The site on this target, a tRNA synthetase class I catalytic domain-containing protein from Papilionoidea, posed a problem of mixed chemistry. Its largely helical surface set numerous glutamates and a few basic residues beside leucine and aromatic side chains, giving a binder both charged and nonpolar groups to accommodate.

Target sequence: MGTDMTCRTHLKKLHELLIKFEAEPKLICTQINKWFLIGEDLFKELFQLGISVNWKYSDFREETKINEIVPCFTQNYKWIECFISQYPRKRIDLDLTGSAGDICKVRSGIEVLLEGFRNINNELDKDLENLRELGEVEEFDNCLKLWIETGYRPSFKPGDKPSGVHKDHWWWI

The starting design was a 79-residue minibinder that met the site with two helices: MTEEEVEELIQQNKEQQQQTKEEFKQYVEAQRRKRESGDLSAEQDKKFEKKIKQLAERFMQQASETRALRKILRELKKQ

Backbone model:
């Protein structure tokens, strides 16, 4: 299956969210909660993109919209790193039944960024390698593992997971 | 600071993080056991929950310190 209208719709929304996410530093300083919500929506949209191509990333990599999206990722790398490193901390005090679904969607969206956007652009590849090497994703995963292994986050009930979740995304357990 | 000193601090932070994880697990299990046995008042339960959240925050702070040290180590290796 090549690209369809659902995939192109998600790419369009992703681009719009990246533009909002790169909002002026004043937004981060004065409206930090709004910025975290935009970042959450951004990675949820990445999650939906992954679902829309049934995790076959080649189905979206050749879309012309990618040429507009990739520079947004590289220009916003600092803010993406900040979001990934701080998001689990923002979620510590939330109701884990509701927020567990949101953090898992965000984590799946991070995987779409790391794996779905590989080998498109050398500068982006370096940024994605830095996210892996410097530990931002590892520590996100350690927080999820802490909550799951200790029972602090209960397992999802049948029907509480979105349909089409990747089988290897262990955080949906 | 030398590369060796930074590497030792990273290892120390990882050991502390593992200790924090074990303490977190102990408090979560103790809270669960006391809830199941009926031995936990609402006030005591709130104290458990506060401590559990403090340990989660400490775990994440230790992770942030390790990331900062890894960035320093990377810069030292460029020299």
């Amino acid at each position: 299956m090549g690209t369809d209208m659902t995939c192109r719709t998600h790419l369009k929304k992703l681009h719009e969210l990246l533009i909002k996410f790169e909002a002026e530093p004043k937004l981060i300083c004065t409206q930090i909660n709004k910025w975290f919500l935009i970042g959450e929506d951004l990675f949820k949209e990445l999650f939906q993109l992954g679902i829309s191509v049934n995790w076959k990333y080649s189905d979206f990599r050749e879309e012309t919209k990618i040429n507009e999206i990739v520079p947004c990722f590289t220009q916003n790398y600092k803010w993406i790193e900040c979001f990934i490193s701080q998001y689990p901390r923002k979620r510590i005090d939330l109701d884990l039944t509701g927020s567990a679904g949101d953090i898992c969607k965000v984590r799946s969206g991070i995987e779409v960024l790391l794996e779905g956007f590989r080998n498109i652009n050398n500068e982006l590849d370096k940024d994605l390698e830095n996210l892996r090497e410097l530990g931002e994703v590892e520590e996100f995963d350690n927080c999820l593992k802490l909550w799951i292994e200790t029972g602090y986050r209960p397992s999802f009930k049948p029907g509480d997971k979105p349909s089409g979740v990747h089988k290897d995304h262990w955080w949906w357990i | 600071m030398t590369e060796e000193e930074v590497e030792e601090l990273i290892q120390q932070n990882k050991e502390q993080q593992q200790q924090t994880k074990e303490e977190f697990k102990q408090y979560v299990e103790a809270q669960r056991r006391k809830r199941e046995s009926g031995d936990l008042s609402a006030e005591q339960d709130k104290k458990f929950e506060k401590k559990i959240k403090q340990l989660a925050e400490r775990f994440m702070q230790q992770a942030s310190e390790t990331r900062a040290l890894r960035k320093i180590l990377r810069e030292l290796k460029k020299q």

All complexes described here were modeled, and all binding outcomes are predictions rather than measurements. Each design was made from the incumbent, the best binder up to that point, and compared with it. Residues belong to the binder unless assigned to the target.

## Design 1

Mutating Met60 to Lys and Arg74 to His, both on helix 2, probably gave a far worse binder. No reliable complex emerged. Met60 had lain against target Pro88, Arg89, Ile92, Cys143 and Trp147, and Arg74 had met target Asn130 and Leu134. A positive charge in that largely nonpolar patch, beside an arginine, was a plausible cause.

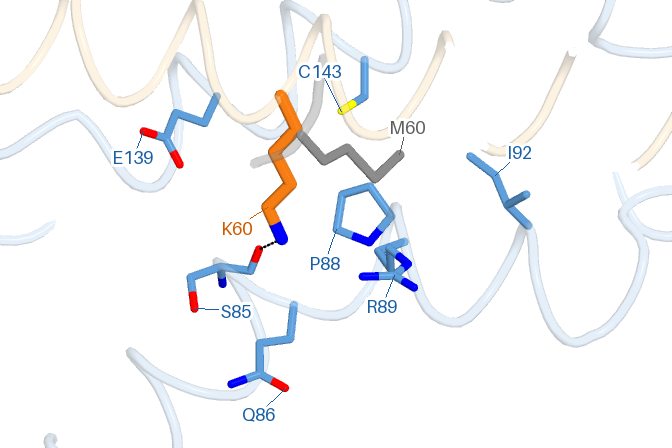
Met60 to Lys near target Pro88, Arg89, Ile92 and Cys143, with the old side chain gray, the new one orange and target residues blue. Each close-up shows one of several predicted models, with close polar atoms joined by dashes; only those that persist from model to model count as bonds in the text.

## Design 2

In silico, the affinity of the variant with Ala56 to Arg and Arg67 to His declined. Arg56 reached target Ile92, Asp93 and Tyr152, but Glu57 lost its salt bridge to target Arg89. His67 hydrogen-bonded to target Glu136 while giving up target Gly135, and a mostly neutral histidine may have suited this acidic stretch less well than arginine.

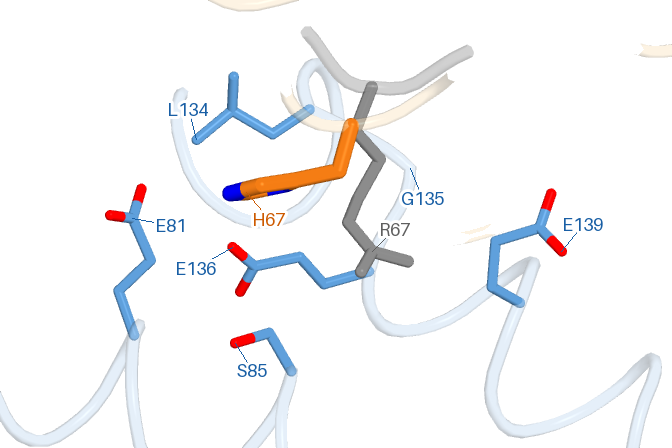
Arg67 to His near target Gly135, Glu136 and Glu139.

## Design 3

The predicted outcome for Phe24 to Val and Lys53 to Arg was a gain. On helix 1, valine kept target Leu146 and Thr150 but relinquished the ring's contacts with target Trp147 and Tyr152. Across on helix 2, Arg53 only grazed target Ile92, on which lysine had rested. These sparser contacts did not explain the gain. Both mutations were carried forward.

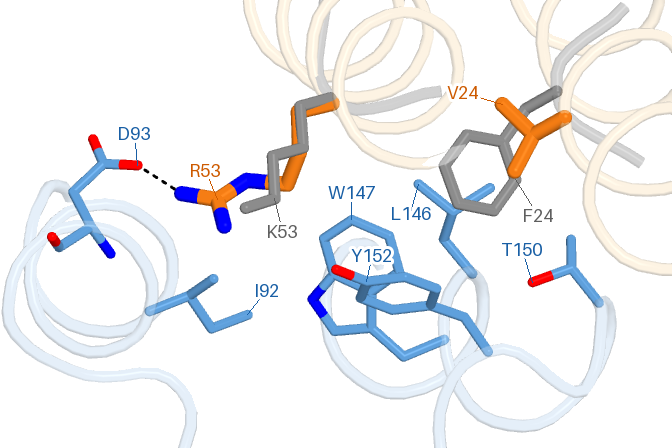
Phe24 to Val and Lys53 to Arg near target Ile92, Leu146, Trp147 and Tyr152.

## Design 4

Pairing Ala56 to Glu with Lys71 to Arg was likely an improvement. Glu56 turned a nonpolar contact with target Trp147 into a hydrogen bond and formed a salt bridge with target Arg153. Arg71 stayed against target Leu134 and added bridges to target Glu81 and Glu136. Charge complementarity at either position could have helped, and both mutations were kept.

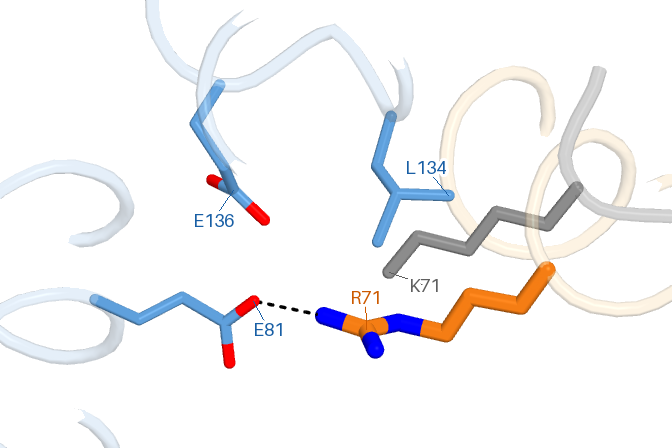
Lys71 to Arg near target Glu81, Leu134 and Glu136.

## Design 5

The binder was altered by Met60 to Tyr and Arg70 to Tyr, and its modeled grip tightened. Tyr60 retained target Arg89 and exchanged target Ile92 for Cys143. Tyr70 replaced a salt bridge to target Glu138 with a hydrogen bond and spread across target Leu134, Gly135 and Glu138. A flat ring plausibly fitted well over the glycine. This design became the incumbent.

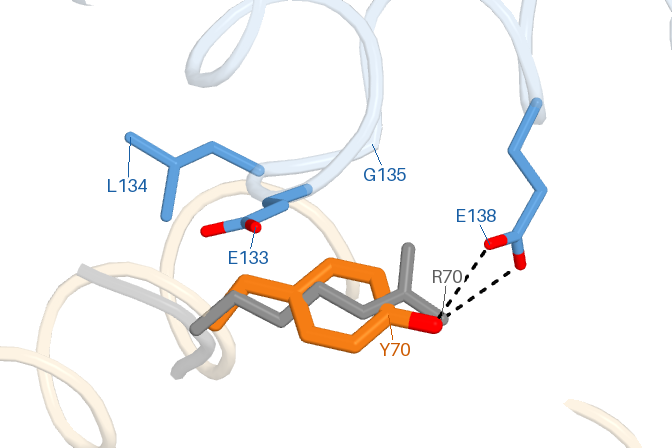
Arg70 to Tyr near target Leu134, Gly135 and Glu138.

## Design 6

For binding to the target, Ile52 to Leu with Ala63 to Gly was predicted to be beneficial. Leu52 lay against target Tyr152 as isoleucine had, and removing the methyl group at 63 left little contact with target Glu139. Elsewhere, Gln17 gained a hydrogen bond to target Asn142 and Val24 reached target Tyr152. The helices may have settled slightly differently, though the cause was unclear. Both mutations were retained.

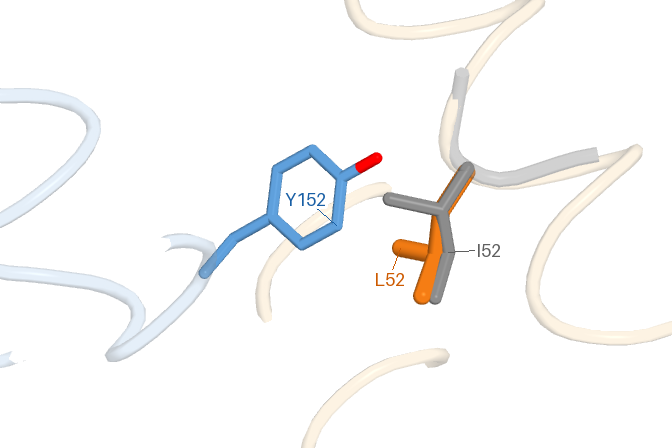
Ile52 to Leu beside target Tyr152.

## Design 7

Changing Tyr60 to Met and Arg74 to Lys was probably neutral, leaving the incumbent in place. Methionine kept target Arg89 and Cys143 and added target Pro88 and Trp147. Lys74 held target Asn130 and Leu134 but lost the bridge to target Glu133. Position 60 appeared to accept either large, uncharged side chain, suggesting that Tyr70 had mattered more in design 5.

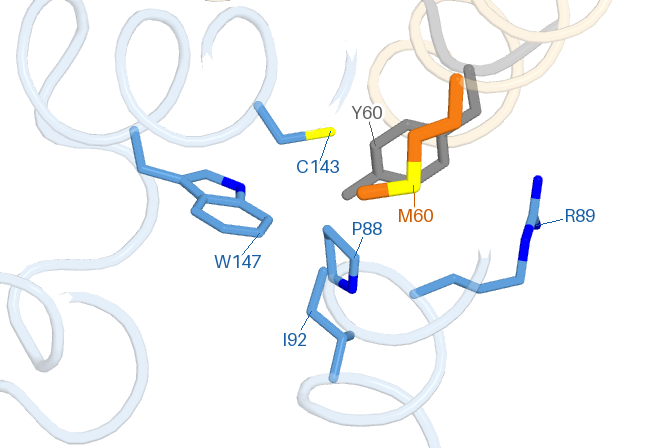
Tyr60 to Met near target Pro88, Arg89, Cys143 and Trp147.

## Design 8

With Lys21 to Arg and Arg67 to Tyr, computed affinity fell sharply. On helix 1, Arg21 preserved the salt bridge to target Glu149 but shifted from target Leu146 to Lys145. Tyr67 touched target Ser85 and Glu136, forfeiting arginine's bridge to the latter and its contacts with target Gly135 and Glu139. Glu56 also lost target Arg153. Removing a positive charge from among the glutamates seemed the likelier liability.

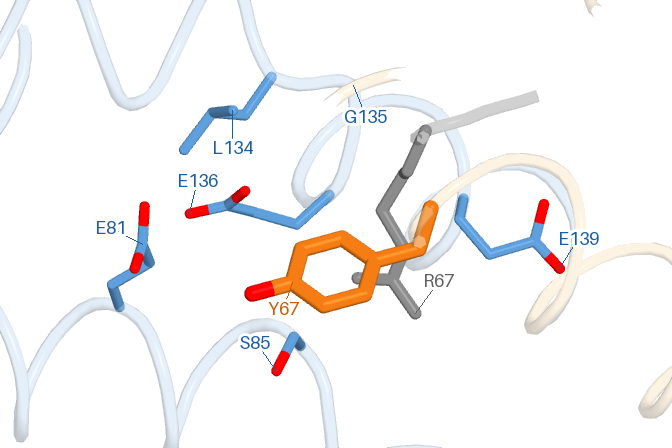
Arg67 to Tyr near target Ser85, Gly135, Glu136 and Glu139.

## Design 9

For Val28 to Glu and Gly63 to Arg, the predicted outcome was a large loss. The binder found no dependable placement. Glutamate put a charge where valine had rested on target Tyr152, and arginine added bulk where helix 2 passed target Glu139. Either could have disrupted the fit.

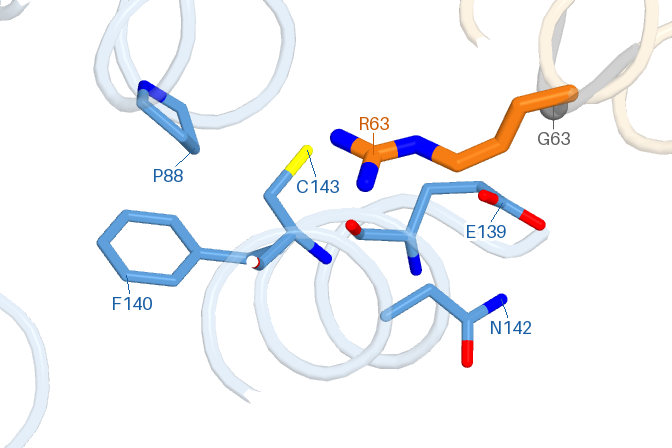
Gly63 to Arg, laid onto the incumbent's pose, near target Glu139, Asn142 and Cys143.

## Design 10

The combination of Val24 to Thr and Glu56 to Gln was likely a wash and was not adopted. Threonine, shaped much like valine, kept target Leu146 and Thr150 but lost target Tyr152. Gln56 stayed on that tyrosine without the bridge to target Arg153. That bridge thus seemed dispensable, although a new one from Lys25 to target Glu149 may have compensated.

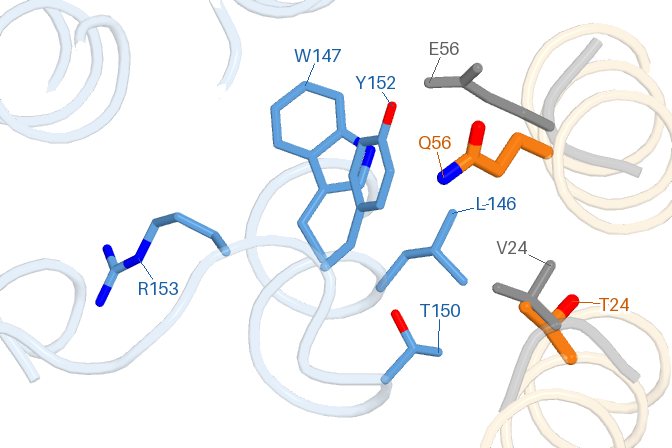
Val24 to Thr and Glu56 to Gln near target Leu146, Thr150, Tyr152 and Arg153.

## Design 11

After Tyr70 to Leu and Arg74 to Glu, the binder's predicted grip was about as it had been. Both new residues still touched target Leu134. However, Leu70 lost target Gly135 and Glu138, while Glu74 gave up target Asn130 and brought a like charge near target Glu133. The contacts did not explain this tolerance, and the incumbent stood.

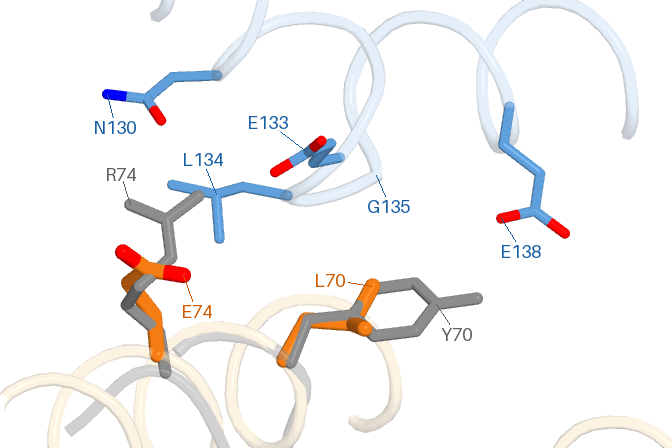
Tyr70 to Leu and Arg74 to Glu near target Asn130, Glu133, Leu134 and Glu138.

## Design 12

Phe59 to Asn with Arg67 to Glu was computed to be strongly detrimental to binding. No credible complex was obtained. Asparagine removed the ring that had covered target Asn142 and Leu146, and glutamate reversed the charge facing target Glu136 and Glu139. Lost packing and electrostatic repulsion were both plausible causes.

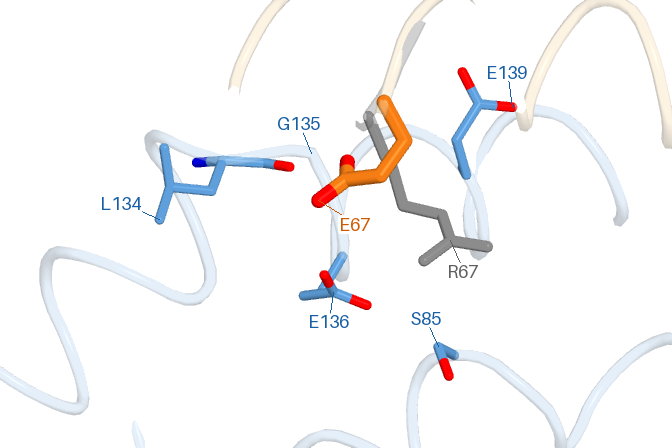
Arg67 to Glu, laid onto the incumbent's pose, near target Gly135, Glu136 and Glu139.

## Design 13

Mutating Arg53 to Glu and Arg71 to Gln probably made little difference, and neither was kept. Position 53 lost a bridge to target Asp93 but also shed a like-charge approach to target Arg153, effects that may have canceled. Gln71 retained only the packing on target Leu134, so the bridges to target Glu81 and Glu136 appeared less important than they had looked.

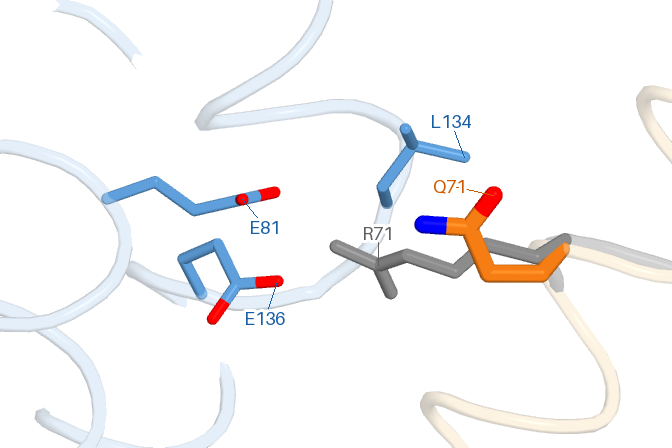
Arg71 to Gln near target Glu81, Leu134 and Glu136.

## Design 14

In silico, Tyr60 to Glu with Tyr70 to Thr lowered affinity. Glu60 formed a salt bridge and a backbone hydrogen bond with target Arg89 but left target Cys143. Thr70 touched only target Leu134, from which Arg74 withdrew. Since Leu70 had been tolerated with similarly reduced contacts, a charge in the nonpolar patch at 60 was the stronger suspect.

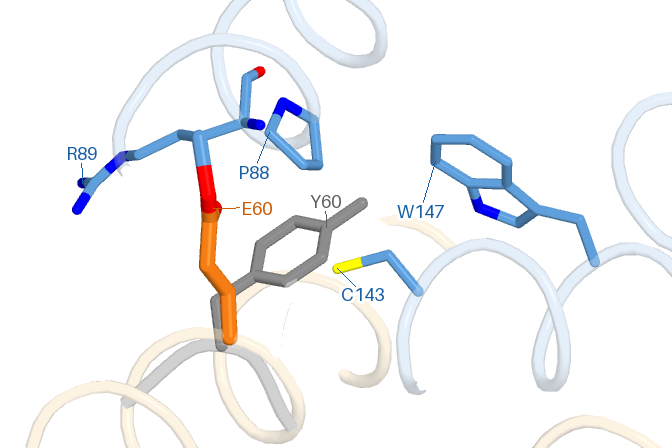
Tyr60 to Glu near target Pro88, Arg89, Cys143 and Trp147.

## Design 15

The modeled outcome for Glu56 to Asp and Gly63 to Tyr was a heavy loss. The binder's position became uncertain. The shorter aspartate may have reached target Tyr152 and Arg153 poorly, but Gln56 had managed without the salt bridge. Crowding by a tyrosine ring near target Glu139 seemed the more probable explanation.

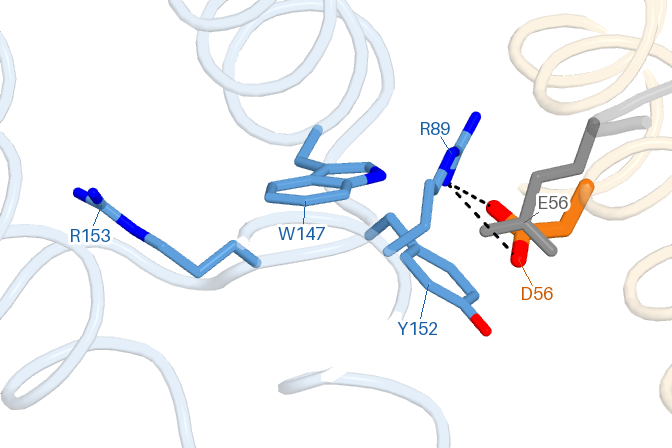
Glu56 to Asp, laid onto the incumbent's pose, near target Tyr152 and Arg153.

## Design 16

Combining Glu57 to Asp with Gly63 to Arg was likely a severe setback. Position 57 had no persistent target contact before or after, which pointed to position 63. Arg63 bridged target Glu138 and Glu139, yet Arg67 came away from target Gly135 and Glu136, and Tyr70 stopped packing on target Glu138. Its bulk apparently displaced its neighbors despite the matching charge.

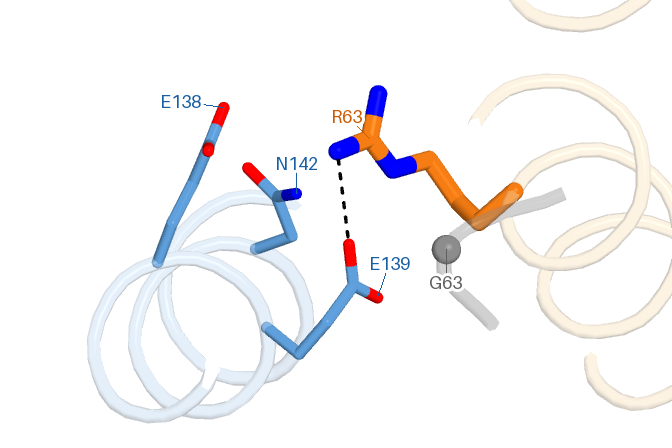
Gly63 to Arg near target Glu138, Glu139 and Asn142.

## Design 17

The binder received Lys25 to Leu and Tyr70 to Arg, and its predicted grip loosened. On helix 1, Leu25 kept target Thr150 and added target Glu149. Arg70 regained its bridge to target Glu138 but no longer lay over that residue or target Gly135, and Arg71 lost its hydrogen bond to the backbone of target Leu134. This agreed with design 5, although Leu70 had been tolerated without covering the glycine and Leu25 may have contributed.

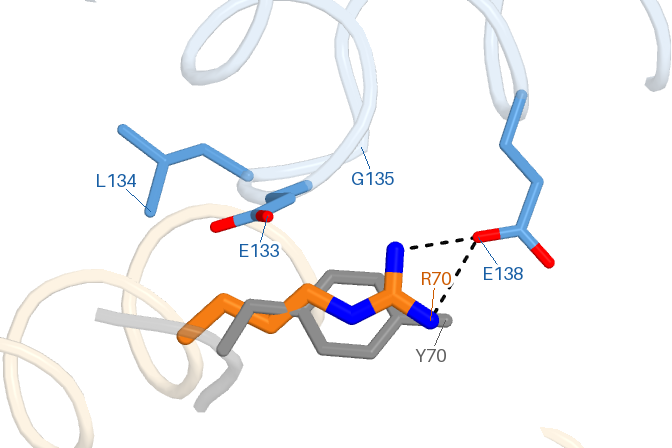
Tyr70 to Arg near target Leu134, Gly135 and Glu138.

## Preferences of the site

Design 6 was the best overall and was predicted to bind far better than the start. It carried Val24, Leu52, Arg53, Glu56, Tyr60, Gly63, Tyr70 and Arg71.

Final sequence: MTEEEVEELIQQNKEQQQQTKEEVKQYVEAQRRKRESGDLSAEQDKKFEKKLRQLEERFYQQGSETRALYRILRELKKQ

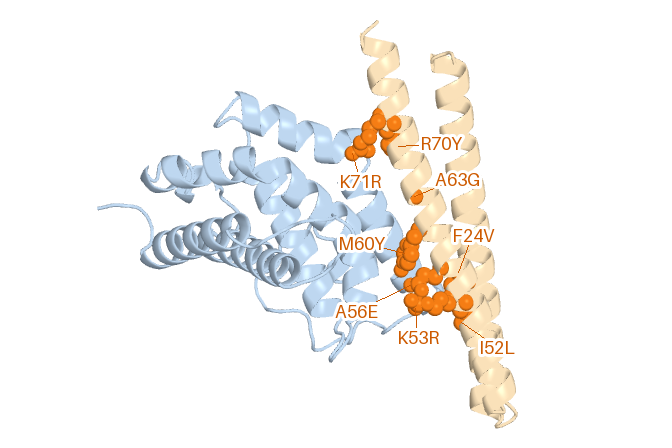
The final complex, with the target pale blue, the binder pale orange and side chains that differ from the start as orange spheres.

Because mutations came in pairs, preferences at single positions remained inferences. The predictions favored a largely nonpolar core, with Val24, Val28 and Leu52 around target Tyr152, Phe59 on target Leu146, and tyrosine or methionine at 60 against target Arg89 and Cys143. Along the acidic stretch, they favored arginine at 67, facing target Glu136, and tyrosine or leucine at 70, on target Leu134. Glutamate or glutamine served at 56, and positions 53, 71 and 74 tolerated the loss of their salt bridges.

The changes to avoid were a bulky residue at 63, where glycine or alanine fitted, a charge at 60, and replacement of Arg67. In these models, the target favored close packing with a well-placed positive charge, and extra salt bridges did not make up for a disturbed fit.